Biochemist: What surface does this minibinder cover on its target, an AAA+ ATPase domain-containing protein from Corynebacterium?

The target reads: MRDFYVDAYAAVDGGHGPEWVSSVPGFVALRRQGLDLRAPVTVLTGDNGVGKSTLAEGIAFEYGFPERGGIWGVQRSAGPINPLRGWASLRLGNAAKDGYFLRAETHYNVGSTAMSHGESVMDVVQRSFDGRGLYILDEPESGLSLVRQMTLMAEIHRAAEAGAQFIVVTHSPIVAAIPGARIVEITEDGFFLEMRDVTQTLAFQSLAEVMRRV

The starting binder reads: MTLVEQLQELIKKYLDDDTAEDLIRRVNDVVSKIDPADPFYNLFLKMLIQHIKGLAKKIEEDKESEEKVKIYKNQIIEGVEAFIFLMEIKLQ

Computed backbone of the complex, before any changes:
Amino acid sequence: MRDFYVDAYAAVDGGHGPEWVSSVPGFVALRRQGLDLRAPVTVLTGDNGVGKSTLAEGIAFEYGFPERGGIWGVQRSAGPINPLRGWASLRLGNAAKDGYFLRAETHYNVGSTAMSHGESVMDVVQRSFDGRGLYILDEPESGLSLVRQMTLMAEIHRAAEAGAQFIVVTHSPIVAAIPGARIVEITEDGFFLEMRDVTQTLAFQSLAEVMRRV
Amino acid sequence: MTLVEQLQELIKKYLDDDTAEDLIRRVNDVVSKIDPADPFYNLFLKMLIQHIKGLAKKIEEDKESEEKVKIYKNQIIEGVEAFIFLMEIKLQ
């Protein structure tokens, strides 16, 4: 059994922070169940507005990534406080820290160095994915063609097999189908549901419904 | 006509004979091992067909540009290969 960089994310007893957090479905699920992260790849999926990105950002913050994303070890800016600070904590596994946080809004926000989301993601894959560290990827499929999503999936699988740990927030049935991934769907009523496979996910079912017209 | 038959016809129509024959053989090899009712298989086969139909339209619109047509044909090949890869993962 291999060691992981993070083991779990959970609500803190007596926690406090911005009141709106208490009604976010992903946080409600976190308070009810906690989130076990002990897998080479954990996929978080669910409808818009359930708080997938909020959870990813919270985990990244607690692990110590820069708020705006990027390579592990870059000094944090004095930016906005993460809204899950005080509400949730991360249980660390392996003491050594390394990896990359790909933030979904990075190439749309001031301060981003990415030319486009698609180009930035593939640059990260080529330069950074290896068998070490924690990788938190928030909607990495955005702007990627079918073939590039396949490449992304293959590189995640390769790096995870080599020892890396991935937490992937995604709407893509292709990305969610990473071999051996633990697939967790956040429901609108605040539960984590572990899916048998990608076909049970809302992402897959929504795409399948659109494709029925073909 | 079945979805697989539609795929085969699109491949034959837009790709050279040697490439088409190779891809169709590889598609048939993987598809023969999959339950035809499998929802993963059916979704991604439909997605592939739509991908190729979109590229076929571009080939017809840009047929005077050999460079663009070559790019679109390569994208058809890549899509078929991605589909084969997805099905092979499913079979593991």

Structural biologist: A largely nonpolar, helical patch toward the target's C-terminus, met by binder helices 3 and 4. The binder has 92 residues, so any higher residue number belongs to the target. All structures and outcomes here are computed, not measured.

Biochemist: Binder Ala82, in helix 4, rests against target Met150. Is the A82D candidate a weaker or stronger partner?

Structural biologist: Weaker, the prediction suggests, with no reliable binding pose. A charge beside nonpolar Met150 is probably costly. The starting design remains the template, meaning the best design so far, on which each candidate is built.

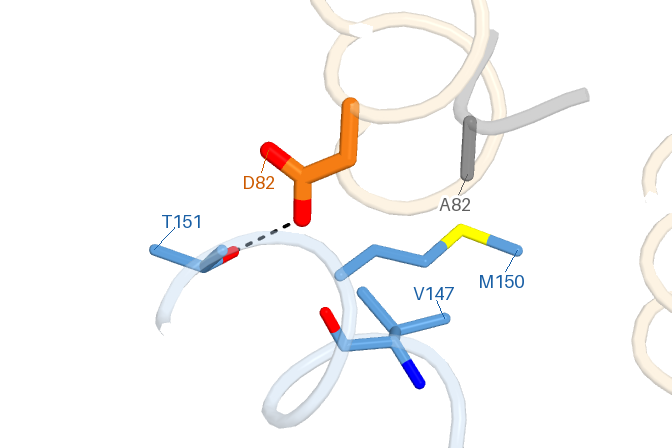
A82D near target Val147, Met150 and Thr151, with the old side chain gray, the new one orange and target residues blue. Dashes in these pictures mark polar contacts in a single prediction; only those that persist from model to model count as bonds in the text.

Biochemist: Phe40, in helix 3, touches target Ala177 and Val198. Would F40M bind more strongly or weakly?

Structural biologist: Neither; predicted binding seems equivalent, so the template stays. Met40 contacts Phe204 instead, perhaps trading one hydrophobic fit for another.

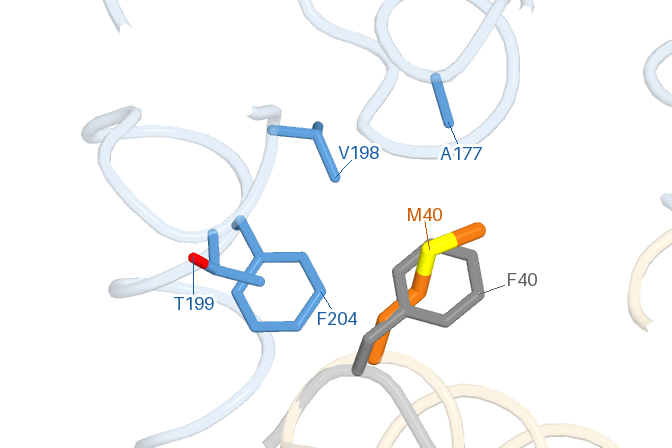
F40M with target Ala177, Val198, Thr199 and Phe204.

Biochemist: Met47 lies against target Ile174 and Leu207, and Ala82 against Met150. Does M47Y+A82M bind more tightly or loosely than the template?

Structural biologist: Far more loosely, by prediction, and without a trustworthy pose. Two enlarged side chains may crowd the interface, but neither can be blamed individually.

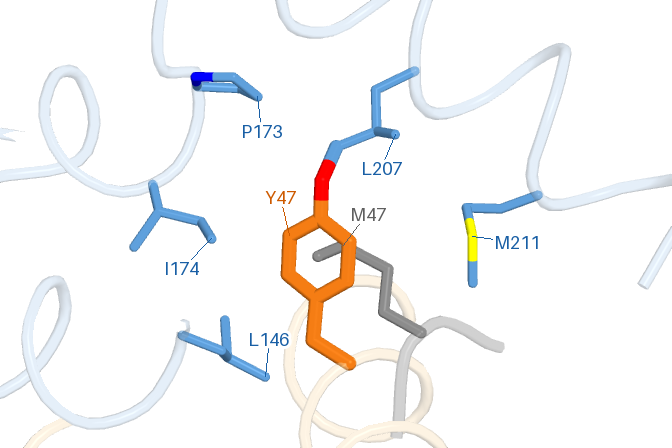
M47Y with target Leu146, Ile174, Leu207 and Met211.

Biochemist: F40W enlarges the ring touching Ala177 and Val198. Which binds more tightly, candidate or template?

Structural biologist: They look equivalent in the model, so Phe40 stays. Trp40 contacts Ala177 and hydrogen-bonds to its backbone, and binder His51 reaches Leu146. Losing Val198 may offset those gains.

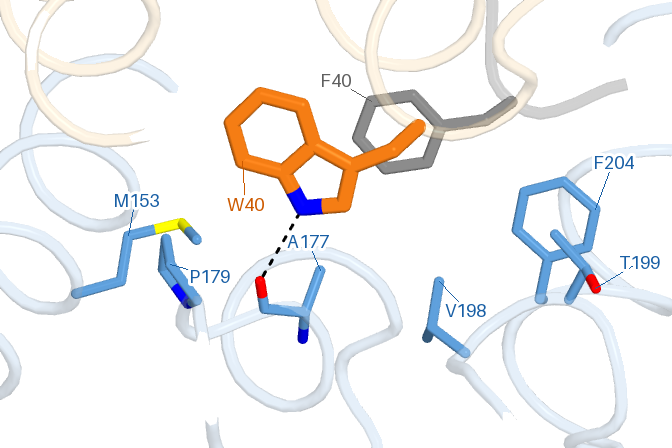
F40W with target Ala177, Pro179, Val198 and Phe204.

Biochemist: Gln50 touches target Met211 and Val214. Does Q50I make a weaker or stronger partner?

Structural biologist: Apparently neither, as computed, and it isn't kept. Ile50 has the same neighbors, while Phe40 loses Ala177. The glutamine amide probably contributes little there.

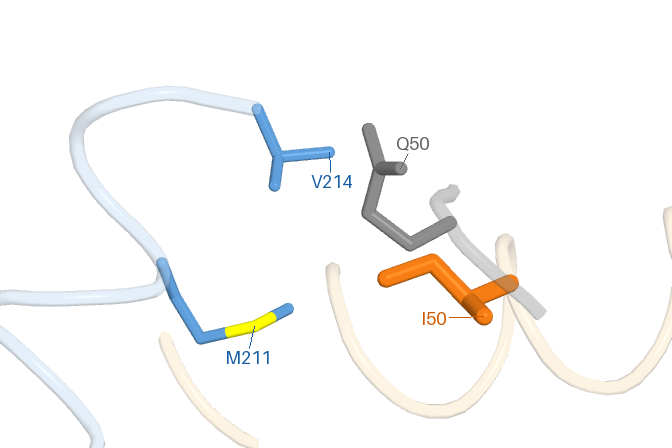
Q50I with target Met211 and Val214.

Biochemist: Lys90, in helix 4, has no lasting target contact. Would K90R strengthen or weaken binding?

Structural biologist: Strengthen it greatly, the prediction says, and this becomes the template. Arg90 forms a salt bridge with target Asp197. Its broad guanidinium group probably engages that carboxylate more readily than lysine's amine can.

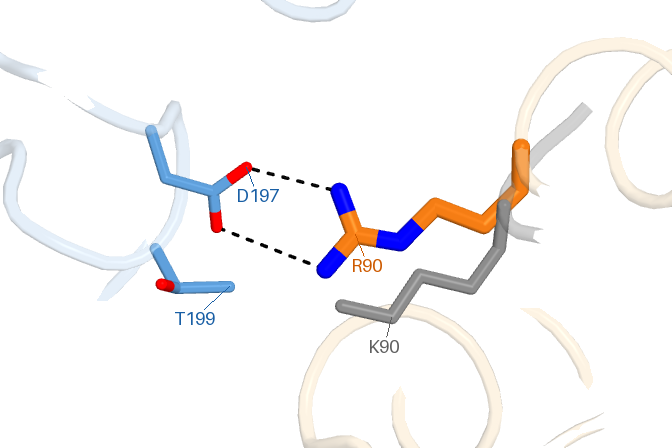
K90R with target Asp197 and Thr199.

Biochemist: Phe40 still meets Ala177 and Val198, and Lys46 leans on Met211. Does F40L+K46D bind more tightly or loosely?

Structural biologist: Much more loosely in the model. Both positions keep those contacts, but Gln50 loses Val214. Pro39 gains Thr199, Phe44 gains Met153 and Leu86 gains Pro179. Short, negative aspartate may suit the end of the target's helix poorly, though this pair alone cannot show that.

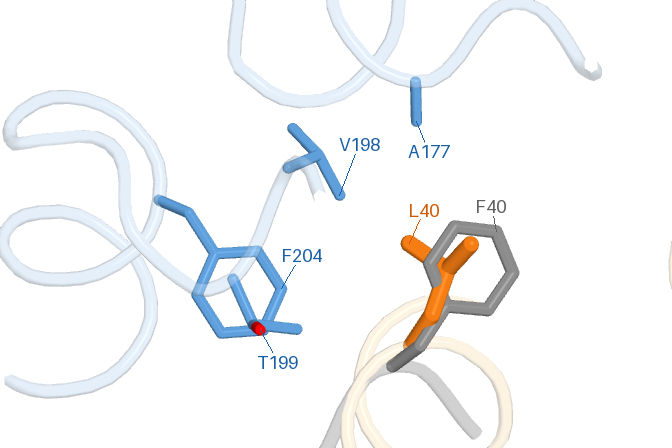
F40L, from F40L+K46D, with target Ala177, Val198, Thr199 and Phe204.

Biochemist: Compare F40L alone, beside the same Ala177 and Val198, with the template. Which binds more tightly?

Structural biologist: The template is predicted to. Leu40 keeps both neighbors and adds Phe204, and the Pro39 and Leu86 gains recur, so contacts don't explain the decline. It is milder than the pair's, suggesting that K46D does additional harm.

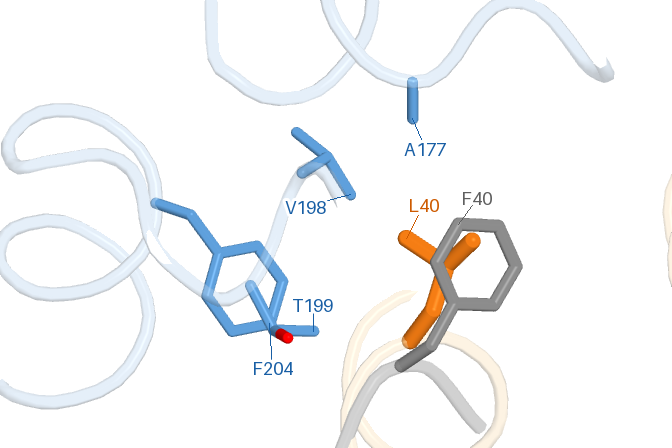
F40L with target Ala177, Val198, Thr199 and Phe204.

Biochemist: In this template, Met47 sits among target Leu146, Leu207 and Met211. Is M47E a weaker or stronger partner?

Structural biologist: Far weaker, it appears from the prediction, which finds no dependable pose. Burying glutamate there would likely strip water from its charge without supplying a polar partner.

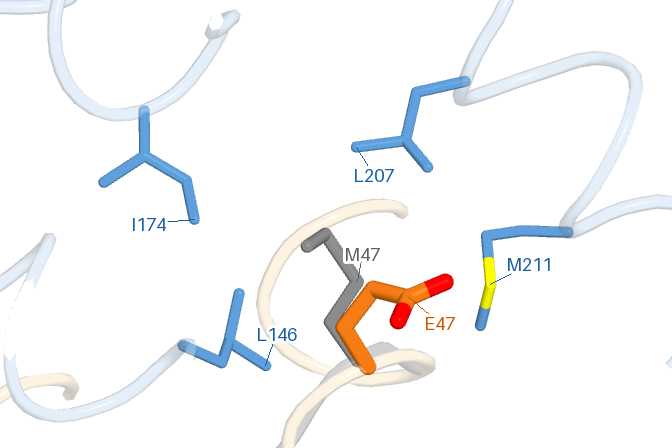
M47E laid onto the template's pose, with target Leu146, Ile174, Leu207 and Met211.

Biochemist: Glu78 only grazes target Val147. Would E78D be a stronger or weaker candidate?

Structural biologist: Neither; computed binding seems equivalent, and Glu78 stays. Asp78 also just brushes Val147, so shortening this peripheral side chain probably matters little.

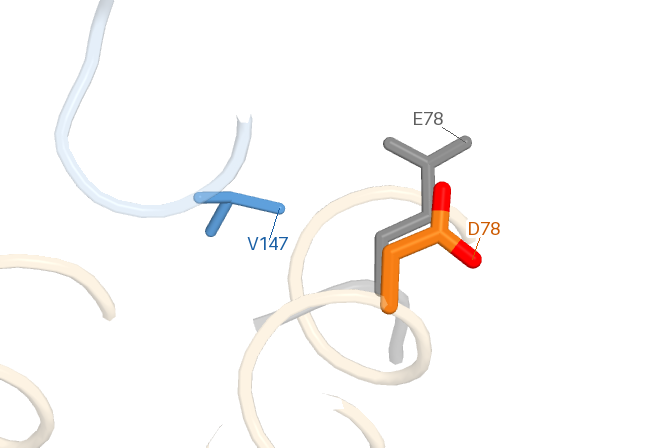
E78D with target Val147.

Biochemist: Phe44 contacts target Ile174, while Gly79 scarcely reaches Val147. Does F44Y+G79Y tighten or loosen binding?

Structural biologist: It loosens predicted binding. Tyr44 keeps Ile174, Tyr79 meets Leu146, Leu43 gains Ala208 and Phe85 gains Met150. A buried hydroxyl or extra bulk might outweigh those additions, but the two effects aren't separated.

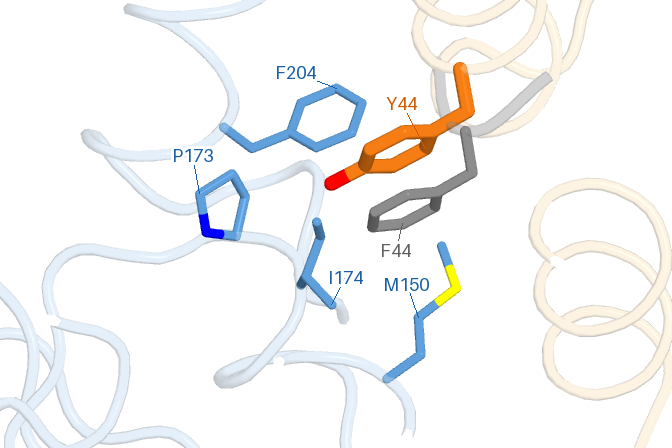
F44Y with target Met150, Pro173, Ile174 and Phe204.

Biochemist: Phe85 rests on target Ala154. Between F85L and the template, which binds more tightly?

Structural biologist: F85L, by prediction, so it joins Arg90 in the template. Leu85 itself has no persistent target contact, and Leu86 loses Met153. However, Leu43 gains Ala208, Phe44 gains Pro173, and Lys46 hydrogen-bonds to the Val214 backbone. Removing the ring may let helix 3 settle closer.

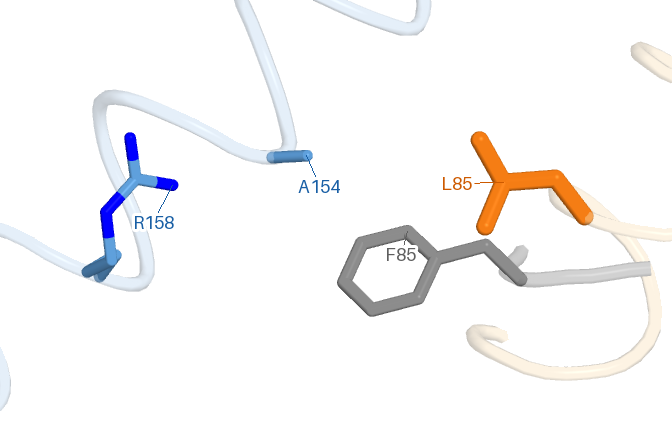
F85L with target Ala154 and Arg158.

Biochemist: Lys46 now touches Met211 and Val214 and hydrogen-bonds to both backbones. Is K46Y a weaker or stronger partner?

Structural biologist: Much weaker, as modelled. Tyr46 still touches Met211 but makes neither hydrogen bond. Phe40 loses Phe204, Phe44 loses Pro173 and Gln50 loses Val214, although Leu86 regains Met153. Lysine's flexible, positive tip probably suits the exposed carbonyls at this helix end better than tyrosine or aspartate does.

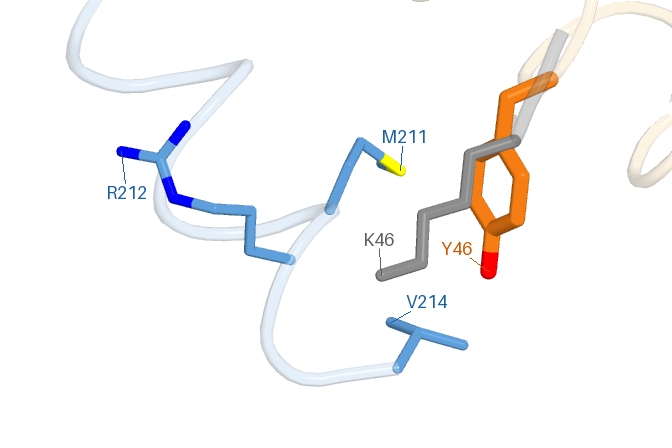
K46Y with target Met211, Arg212 and Val214.

Biochemist: Phe44 lies against target Pro173 and Ile174. Would F44L be stronger or weaker?

Structural biologist: Stronger, it seems from the prediction, and it enters the template. Leu44 contacts Met150 and Ile174. Phe40 and Met47 also reach Ile174, and His51 gains Val147 as Ala82 loses it. The smaller hydrophobe may let its neighbors close around Ile174.

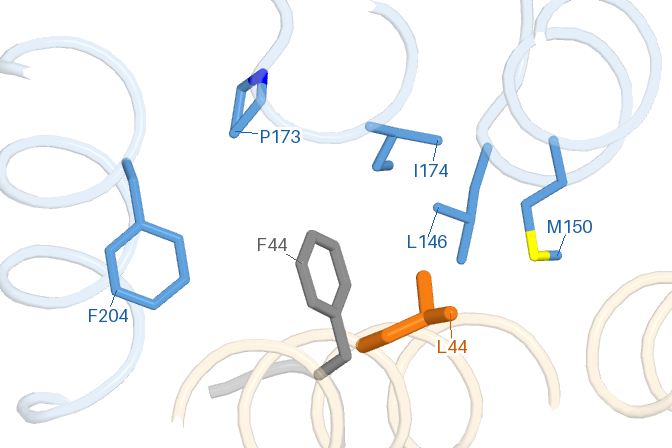
F44L with target Met150, Pro173 and Ile174.

Biochemist: L44P replaces that leucine against Met150 and Ile174. Does it bind more tightly or loosely?

Structural biologist: Far more loosely, the model indicates, with no convincing pose. Proline lacks the backbone NH needed for helical hydrogen bonding and probably distorts helix 3.

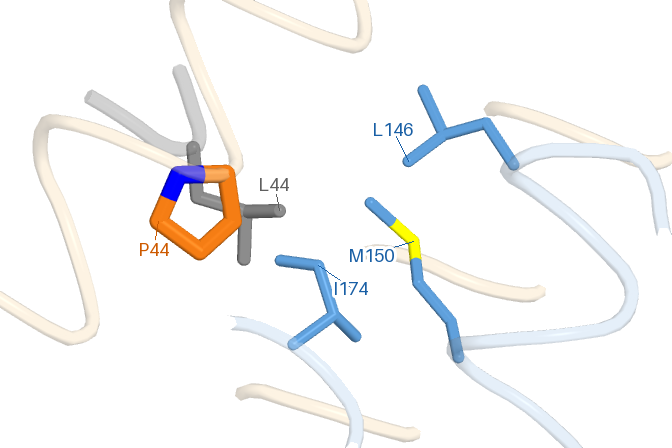
L44P with target Leu146, Met150 and Ile174.

Biochemist: Leu86 touches target Met150 and Met153, and Arg90 pairs with Asp197. Which binds more tightly, L86V+R90K or the template?

Structural biologist: The candidate is predicted to, and both mutations are kept. Val86 retains only Met150, while Lys90 gives up the salt bridge and skims Pro179. His51 gains Leu146, Phe40 loses Ile174 and Leu43 loses Ala208. These contacts don't readily explain the improvement. Arginine's earlier advantage hints that valine is responsible, but neither mutation is isolated in this template.

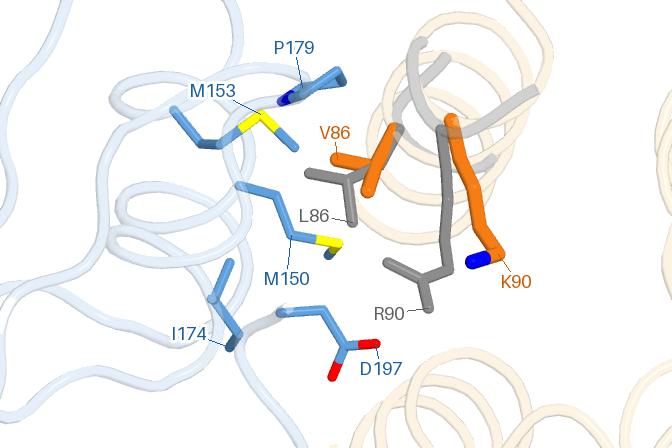
L86V+R90K with target Met150, Met153, Ile174, Pro179 and Asp197.

Biochemist: Which design ranks best overall?

Structural biologist: That one, with predicted binding far better than the start's. It carries F44L+F85L+L86V, with position 90 back to lysine.

Its sequence is: MTLVEQLQELIKKYLDDDTAEDLIRRVNDVVSKIDPADPFYNLLLKMLIQHIKGLAKKIEEDKESEEKVKIYKNQIIEGVEAFILVMEIKLQ

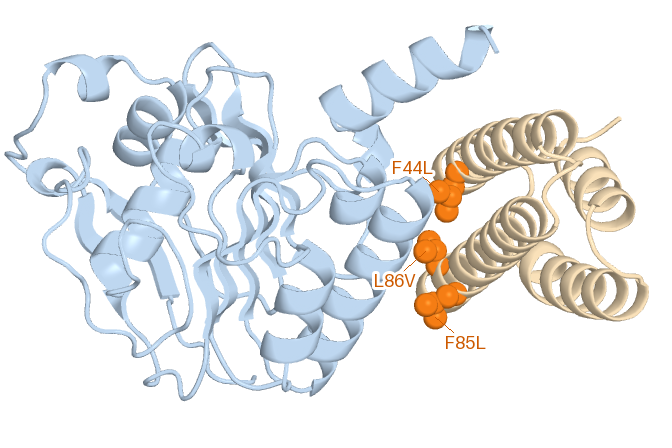
The final complex, with the target pale blue, the binder pale orange and side chains that differ from the start as orange spheres.

Biochemist: What does this target want from a binder?

Structural biologist: The predictions favor a hydrophobic face with polar edges. In the confidently modelled final complex, helix 3 sets Pro39, Phe40 and Leu43 around target Phe204, Leu44 against Met150 and Ile174, and Met47 among Leu146, Ile174, Leu207 and Met211. Gln50 covers Val214, and His51 covers Leu146 and Val147. From helix 4, Ala82 and Val86 meet Met150, Leu85 now touches Ala154, and Ile89 spans Met153, Ala154, His157 and Pro179. At the edges, Lys46 hydrogen-bonds to the Met211 backbone and Gln92 to His157.

Moderate aliphatic side chains are favored: leucine over phenylalanine at 44 and 85, and possibly valine at 86. Position 40 accepts phenylalanine, methionine or tryptophan better than leucine. Arginine at 90 helps in one setting, though the best design does without it. The predictions argue against acidic residues at 47 or 82, enlarging those two together, paired tyrosines at 44 and 79, replacing Lys46, and proline at 44.